# Side-chain swaps in a minibinder against a Fusobacterium ASCH domain-containing protein

The target is an ASCH domain-containing protein from Fusobacterium; the sequence used may represent a single domain.

Target sequence: MENTKVKGLLLSWKPEVSVWDYEKVYSDIQNGKKVKTIGWRTRALQEVKIGMEVFIMKLGEEPKGIIAHGHVVKGPYLENETYYVDIEFDSIQNTNNEKEIISLAELKNKFKSKTWDSQGDAVGSYIDETILPELKEMWDELVKKDK

The site centres on a target loop from Pro15 to Asp21 and a target strand from Lys36 to Arg41. Together they offer backbone hydrogen-bonding groups and the nonpolar side chains of target Val17, Val19, Trp20 and Trp40. Target Trp13, Glu61, Asn80, Thr82, Tyr84 and Asp121 complete the surface.

Starting binder, 94 residues: MVVVELYEEKDKGEIRFSVESEAKLKRLKREVRKAQKEFVRELKHLTDGMFELLIRFKGNKIIIEVEGLPEDLKREIIKEFGERAVKVAEEVLR

The predicted pose of the binder on its target:
């Protein structure tokens, strides 16, 4: 049976307020290790499923954009009235090099139907099935160039 | 007269202060945000996960919250940052 209309998950990381050991994740992936990050807050996204593709959007300081890809390995689970997932990452880029990420400007220009940089309390959103395949293709091409 | 006090509750920290100068208030906000950024960087290697340190300024109060940790660890982080932020506030408001 086909699952051609599968959503993805966009989660954000703002380095000035979020404690996440990006450098360790980056180093471990470069060394061929499986890497998990536990307890990523999704707030109200209750329809997340194991196996759902995840992209991490870096916000805050420039450059802004999608910096990492992975999938949900646990969750959604409820704690203190908000939801969380655990993520296993398979690729992550140098966040200080705009040529190694999918920039926020590029995303806004190419996929005008989706809001990429929600403000306030929004910590995550779904990536619609009409966007996800092309976004993943863009990401895969980007990661291949970094070899 | 400078009074800066940290009050701890189960789910948050609250720093109460007195300031009469708009310039000092603006400097206080800037310096606390700087301390927040430095503190977050210091903590990144302490977890296999992700958590957030959230700071809000409301009148003469600084509200400190942590999301994404067990309650005991939240309280420890709130206390540690709260004590640092009190020291920052005492220096700025002196």
């Amino acid at each position: 049976m086909e699952n051609t209309k599968v959503k993805g998950l966009l989660l954000s990381w703002k380095p000035e307020v979020s404690v996440w050991d990006y450098e360790k994740v980056y180093s471990d992936i470069q060394n061929g290790k499986k890497v998990k990050t536990i307890g990523w807050r999704t707030r109200a996204l209750q329809e997340v499923k194991i196996g759902m593709e995840v992209f991490i959007m870096k916000l805050g300081e420039e450059p802004k954009g999608i910096i990492a890809h992975g999938h949900v390995v646990k969750g959604p689970y409820l704690e203190n009235e908000t939801y969380y997932v655990d993520i296993e990452f398979d690729s992550i880029q140098n966040t200080n090099n705009e040529k190694e990420i999918i920039s926020l400007a590029e995303l806004k220009n190419k996929f005008k139907s989706k809001t990429w940089d929600s403000q306030g309390d929004a910590v995550g959103s779904y990536i619609d099935e009409t966007i996800l395949p092309e976004l993943k293709e863009m990401w895969d091409e980007l990661v291949k160039k970094d070899k | 007269m400078v009074v800066v006090e940290l009050y701890e509750e189960k789910d948050k920290g609250e720093i109460r202060f007195s300031v009469e100068s708009e310039a000092k208030l603006k400097r206080l906000k800037r310096e606390v945000r700087k301390a927040q950024k430095e503190f977050v960087r210091e903590l990144k290697h302490l977890t296999d996960g992700m958590f957030e340190l959230l700071i809000r300024f409301k009148g003469n109060k600084i509200i400190i919250e942590v999301e994404g940790l067990p309650e005991d660890l939240k309280r420890e982080i709130i206390k540690e940052f709260g004590e640092r932020a009190v020291k920052v506030a005492e220096e700025v408001l002196r």

The binder engages this site through its first helix, the following loop and its third strand. Each round applies one or more swaps to the incumbent, the best design so far. All structures and effects on binding are computed, so they are plausible estimates rather than measurements. Residues belong to the binder unless labelled as the target's.

## 1. p.Glu52Ser

The swap p.Glu52Ser leaves predicted binding about the same. In the third strand, Glu52 forms a salt bridge with target Arg41, whereas the shorter serine hydrogen-bonds to target Ser18. Lys44 loses contact with target Asp21, and Met50 loses its backbone hydrogen bond to target Ile38. The gain and losses may offset one another, and the starting design is kept.

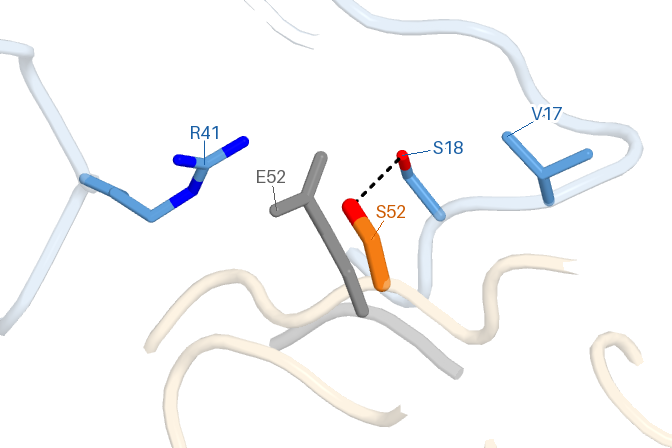
The p.Glu52Ser swap, with the old side chain in gray, the new one in orange and target Val17, Ser18 and Arg41 in blue. Each close-up shows one of several predicted models, with close polar atoms joined by dashes; some don't hold up in repeat predictions, and the text doesn't count them.

## 2. p.Gly49Trp

With p.Gly49Trp, the design comes out level in the prediction. Loop residue Gly49 only grazes target Val19, Trp20, Thr37 and Ile38. Tryptophan rests against target Gly39, while Lys37 loses its salt bridge to target Glu61. There appears to be room for a large ring here but no net benefit, and the swap is not retained.

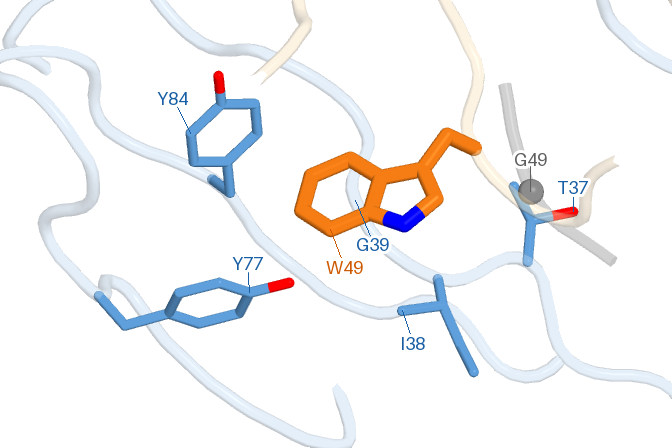
The p.Gly49Trp swap beside target Thr37, Ile38 and Gly39.

## 3. p.Met50Ile

The predicted effect of p.Met50Ile is positive. Met50, in the loop, lies against target Trp20 and Trp40 and shares a backbone hydrogen bond with target Ile38. Isoleucine preserves these contacts and also meets target Ser18 and Thr37. Its branched, less flexible side chain probably fits the surface around the tryptophans more closely. This variant becomes the incumbent.

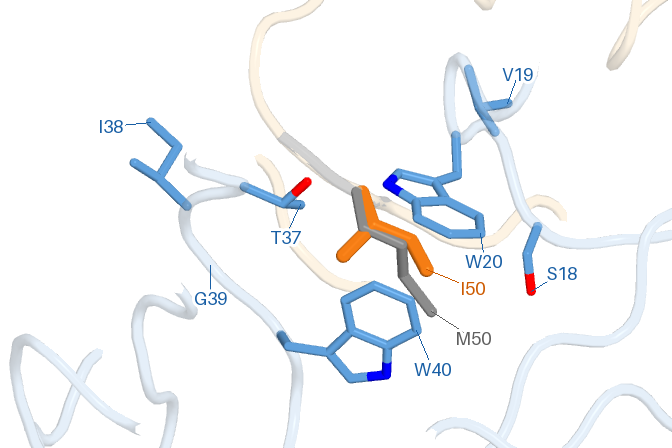
The p.Met50Ile swap among target Ser18, Trp20, Thr37, Ile38 and Trp40.

## 4. p.Gly49Tyr/p.Ile50Asn/p.Phe51Ala

The loop variant p.Gly49Tyr/p.Ile50Asn/p.Phe51Ala comes out behind in the prediction. Tyr49, like glycine, makes only glancing contact. Asn50 stays against both target tryptophans and hydrogen-bonds to target Ser18, but loses the contact with target Thr37 and the backbone bond to target Ile38. Ala51 keeps the backbone bond to target Val19 without phenylalanine's packing against it. Although Glu52 gains contact with target Val17, reduced nonpolar burial is a plausible cause. No single swap can be blamed, and none is kept.

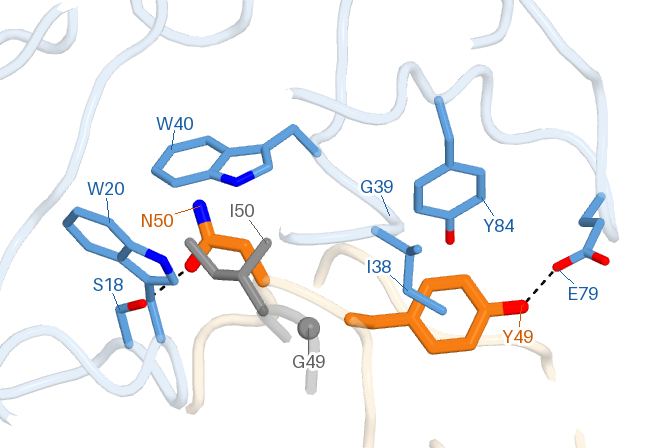
The p.Gly49Tyr/p.Ile50Asn swaps with target Ser18, Trp20, Ile38, Gly39 and Trp40.

## 5. p.Asp48Ala/p.Phe51Leu/p.Leu53Met

The modelled interaction gets much weaker with p.Asp48Ala/p.Phe51Leu/p.Leu53Met. In the incumbent, loop residues Asp48 and Phe51 and strand residue Leu53 form backbone hydrogen bonds with target Ile38, Val19 and Val17, respectively. The variant cannot be placed reliably on the target, so its contacts are unknown. The original side chains may help hold this backbone in position, and all three stay.

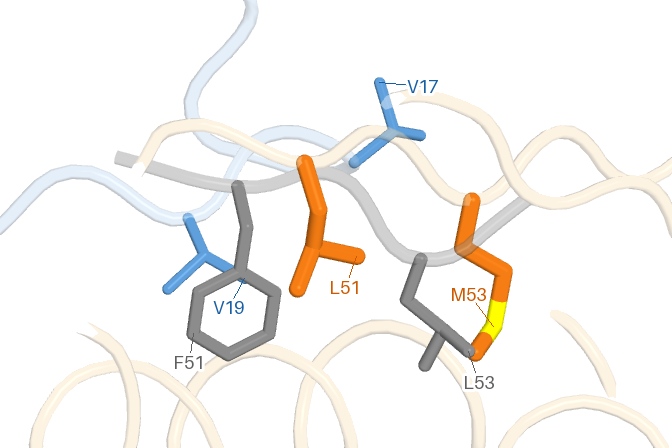
The p.Phe51Leu/p.Leu53Met swaps with target Val17 and Val19.

## 6. p.Leu25Arg/p.Phe51Tyr/p.Glu52Ser

The combination p.Leu25Arg/p.Phe51Tyr/p.Glu52Ser comes out ahead in the prediction. Position 25, in the first helix, has no persistent target contact before or after. Tyr51 preserves phenylalanine's packing and backbone bond with target Val19. Ser52 gives up the salt bridge to target Arg41 for a hydrogen bond to target Ser18. Elsewhere, Val40 exchanges contact with target Val19 for target Glu16, His45 replaces Lys44 against target Asp21, and Lys44 loses its salt bridge to target Glu23.

Ser52 alone is neutral in round 1, so the gain may come from the other swaps or from the combination; the contacts do not settle this. All three are carried forward.

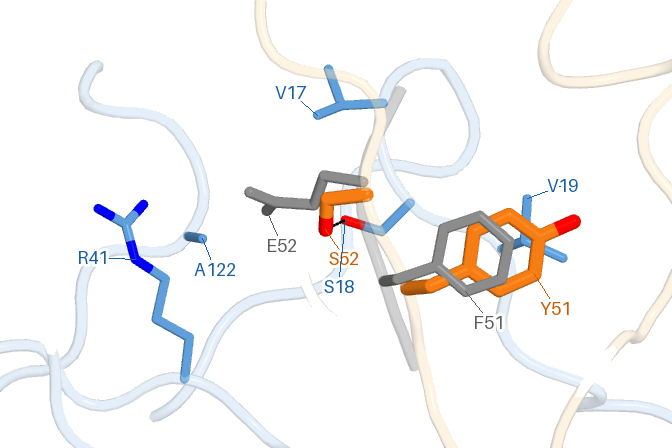
The p.Phe51Tyr/p.Glu52Ser swaps near target Val17, Ser18, Val19 and Arg41.

## 7. p.Ile50Met/p.Ser52Asp

For p.Ile50Met/p.Ser52Asp, the predicted effect is strongly negative. Met50 loses contact with target Thr37, and its backbone bond moves from target Ile38 to target Gly39. Asp52 keeps the hydrogen bond to target Ser18 and adds a salt bridge to target Arg41, while Lys44 regains its own to target Glu23. The added charge pairs may be unable to compensate for a less well seated loop. The incumbent stands.

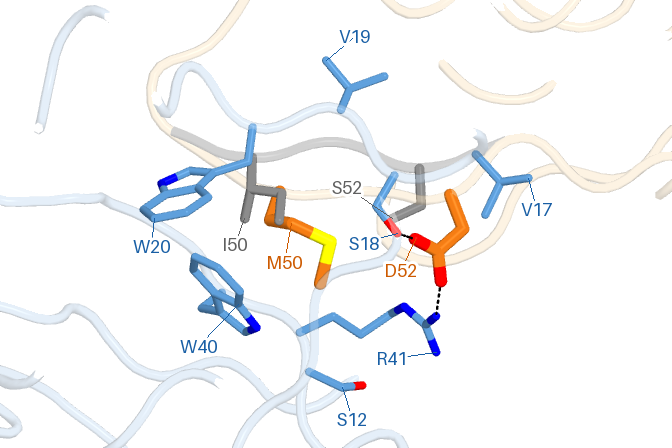
The p.Ile50Met/p.Ser52Asp swaps with target Ser18, Trp20, Trp40 and Arg41.

## 8. p.Lys37Leu/p.Gly49Val/p.Lys74Arg

The variant p.Lys37Leu/p.Gly49Val/p.Lys74Arg falls far behind in the prediction. In the first helix, Leu37 still touches target Glu16 but lacks lysine's packing and salt bridge with target Glu61. Positions 49 and 74 remain marginal to the interface, and Ser52 loses its packing against target Ser18.

Removing a positive charge between two glutamates may be costly, although the same bridge disappears without net penalty in round 2. Branched valine might also strain the loop in a way tryptophan does not. These possibilities are not separated, and the swaps are dropped.

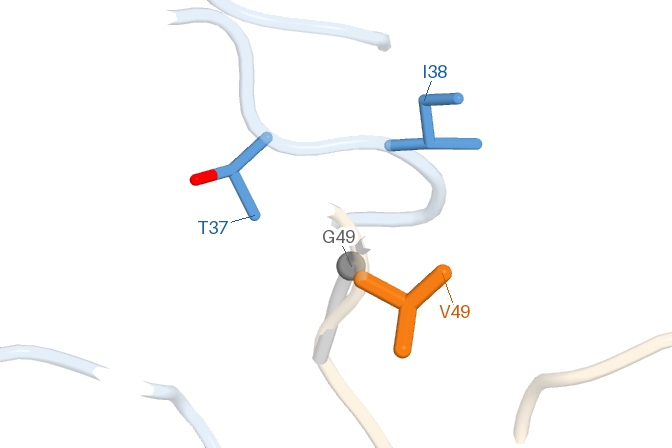
The p.Gly49Val swap beside target Thr37 and Ile38.

## 9. p.Ile50Met

On its own, p.Ile50Met makes the modelled interaction much weaker. Ile50 contacts target Ser18, Trp20, Thr37 and Trp40, whereas the methionine variant has no dependable bound arrangement. This agrees with round 3 and suggests that methionine could account for round 7 without any harm from Asp52. Because the starting design does dock with methionine, the size of the penalty seems to depend on the surrounding sequence. Ile50 is retained.

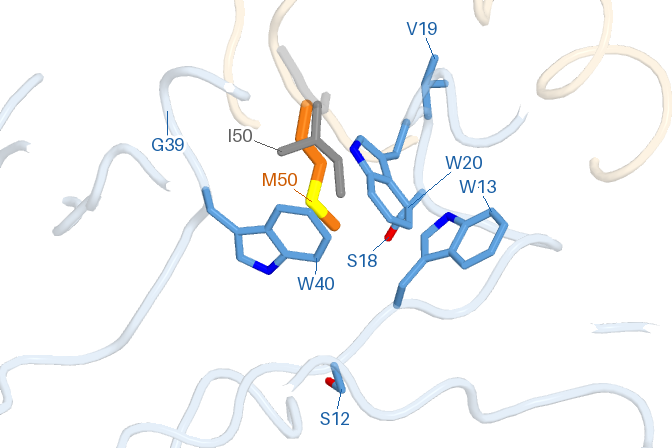
The p.Ile50Met swap with target Ser18, Trp20, Gly39 and Trp40.

## 10. p.Lys74Ala

The predicted effect of p.Lys74Ala is neutral. Lys74, in the second helix, only brushes target Asn80, and alanine makes no lasting contact. This peripheral side chain probably contributes little, and the incumbent is unchanged.

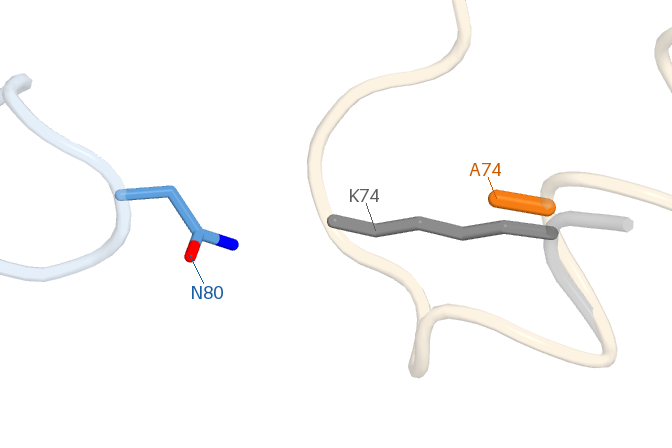
The p.Lys74Ala swap and target Asn80.

## 11. p.Arg41Lys

The modelled interaction holds steady with p.Arg41Lys. Binder Arg41, in the first helix, forms a salt bridge with target Glu61; lysine keeps the charge but has no regular target partner. The bridge thus appears dispensable, as is common when water competes for charged groups. Arginine stays in the incumbent.

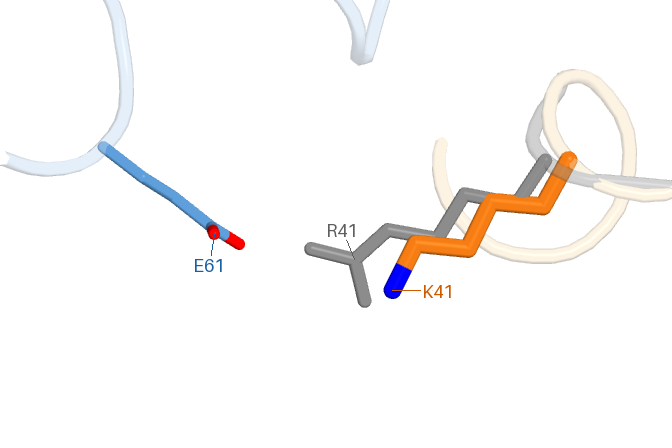
The binder's p.Arg41Lys swap and target Glu61.

## 12. p.Val40Lys

The swap p.Val40Lys has a large negative predicted effect. Val40, in the first helix, sits against target Glu16 and Val17. Lysine instead hydrogen-bonds to the backbone of target Pro15 and Glu16 and leans on target Val19. Lys44 regains contacts with target Asp21 and Glu23, but Lys37 loses its packing against target Glu16 and Glu61, and Leu43 leaves target Val19. A long, charged side chain probably displaces the helix from a surface better suited to compact valine, which is kept.

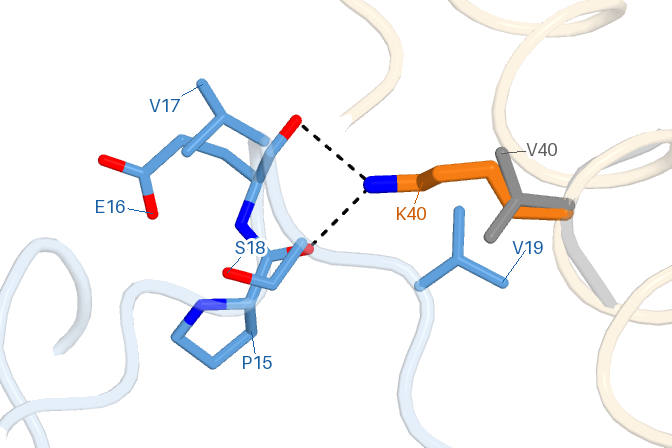
The p.Val40Lys swap with target Pro15 through Val19, the old binder superimposed on the new pose.

## 13. p.Leu54Met/p.Glu67Tyr

With p.Leu54Met/p.Glu67Tyr, the modelled interaction gets stronger. Leu54 and Glu67, in the third and fourth strands, scarcely reach the target. Met54 now lies against target Val17 and Asp121, and Tyr67 against target Arg41 and Thr82, although Lys37 loses its packing with target Glu61. Methionine's reach and tyrosine's broad ring, a common partner for arginine, plausibly extend the buried surface. Their separate contributions are unknown, and both enter the incumbent.

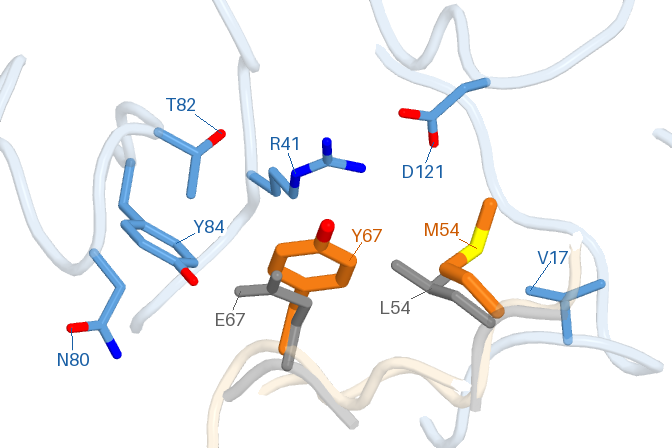
The p.Leu54Met/p.Glu67Tyr swaps among target Val17, Arg41, Thr82, Tyr84 and Asp121.

## 14. p.Val40Tyr/p.Tyr51Leu

The prediction puts p.Val40Tyr/p.Tyr51Leu far behind. In the incumbent, Val40 contacts target Glu16 and Val17, and Tyr51 covers target Val19. The variant's placement is too uncertain to assign contacts. Crowding at position 40 would fit round 12, and a need for the ring at position 51 would fit rounds 4 and 5, but neither is isolated here. Both swaps are discarded.

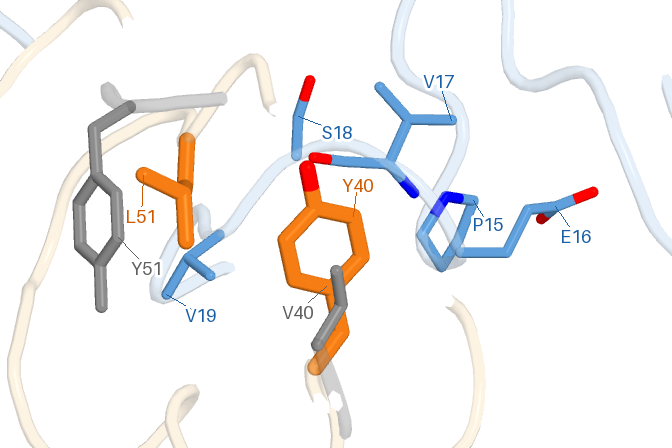
The p.Val40Tyr/p.Tyr51Leu variant overlaid on the earlier design's pose, with target Pro15 through Val19.

## 15. p.Gln36Met/p.Lys37Glu/p.Tyr67Met

The swaps p.Gln36Met/p.Lys37Glu/p.Tyr67Met weaken the modelled interaction greatly. Helix position 36 only skims target Glu16 and Val17 with either side chain. Glu37 still contacts target Glu16, now bringing two negative charges together. Met67 keeps tyrosine's contact with target Arg41, which Met54 also reaches, but loses target Thr82. Charge repulsion and loss of the ring may both contribute, and the incumbent is retained.

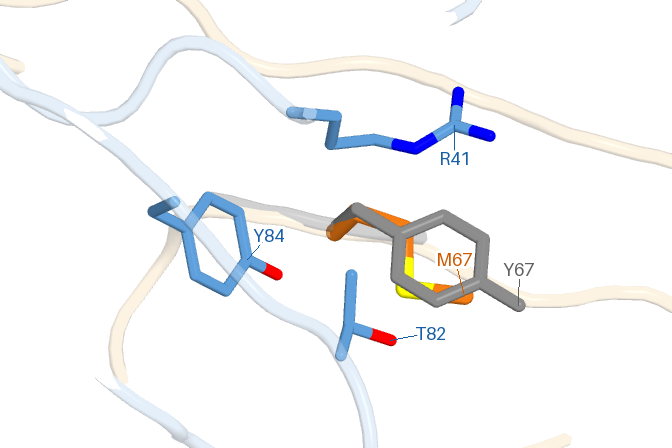
The p.Tyr67Met swap with target Arg41, Thr82 and Tyr84.

## 16. p.Leu53Glu/p.Tyr67Gln

The predicted effect of p.Leu53Glu/p.Tyr67Gln is sharply negative. In the incumbent, Leu53 shares a backbone bond with target Val17, and Tyr67 rests against target Arg41 and Thr82. No trustworthy complex emerges for the variant, so any explanation is tentative: a charge at position 53 may unsettle the strand, and glutamine lacks tyrosine's aromatic face. Neither swap is kept.

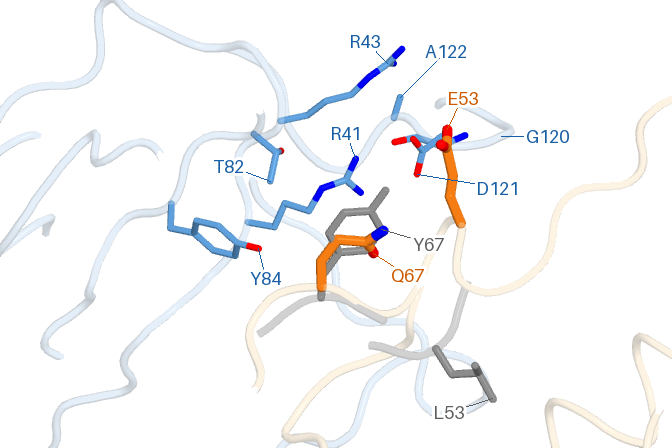
The p.Leu53Glu/p.Tyr67Gln variant overlaid on the earlier design's pose, with target Arg41, Thr82, Tyr84 and Asp121.

## Resulting design and target preferences

The best design is the incumbent from round 13, carrying p.Leu25Arg/p.Met50Ile/p.Phe51Tyr/p.Glu52Ser/p.Leu54Met/p.Glu67Tyr. It comes out far ahead of the start in the prediction, and its interface is modelled with confidence.

Final sequence: MVVVELYEEKDKGEIRFSVESEAKRKRLKREVRKAQKEFVRELKHLTDGIYSLMIRFKGNKIIIEVYGLPEDLKREIIKEFGERAVKVAEEVLR

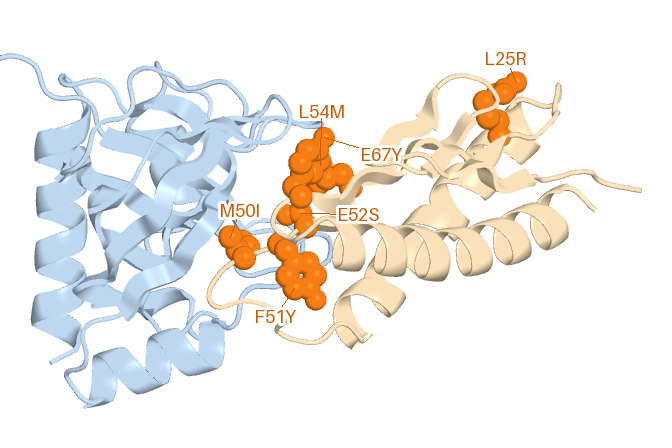
The whole final complex, with the target in pale blue, the binder in pale orange and side chains that differ from the start as orange spheres.

The predictions favor a binder whose backbone at positions 48, 50, 51 and 53 hydrogen-bonds to target Ile38, Val19 and Val17. The clearest side-chain preferences are isoleucine at 50, against target Trp20 and Trp40, and compact valine at 40, against target Glu16 and Val17. Evidence from combined swaps also supports an aromatic ring at 51, leucine at 53, lysine at 37 beside the target's glutamates, and Met54 with Tyr67 to widen the interface. Serine at 52 suits target Ser18, although it brings no predicted gain alone.

The predictions disfavor methionine at 50 and lysine at 40. Less certainly, they argue against a polar residue at 50, a bulky one at 40, acids at 37 or 53, and removal of the rings at 51 or 67. Overall, they favor close packing around a hydrogen-bonded backbone more than additional salt bridges.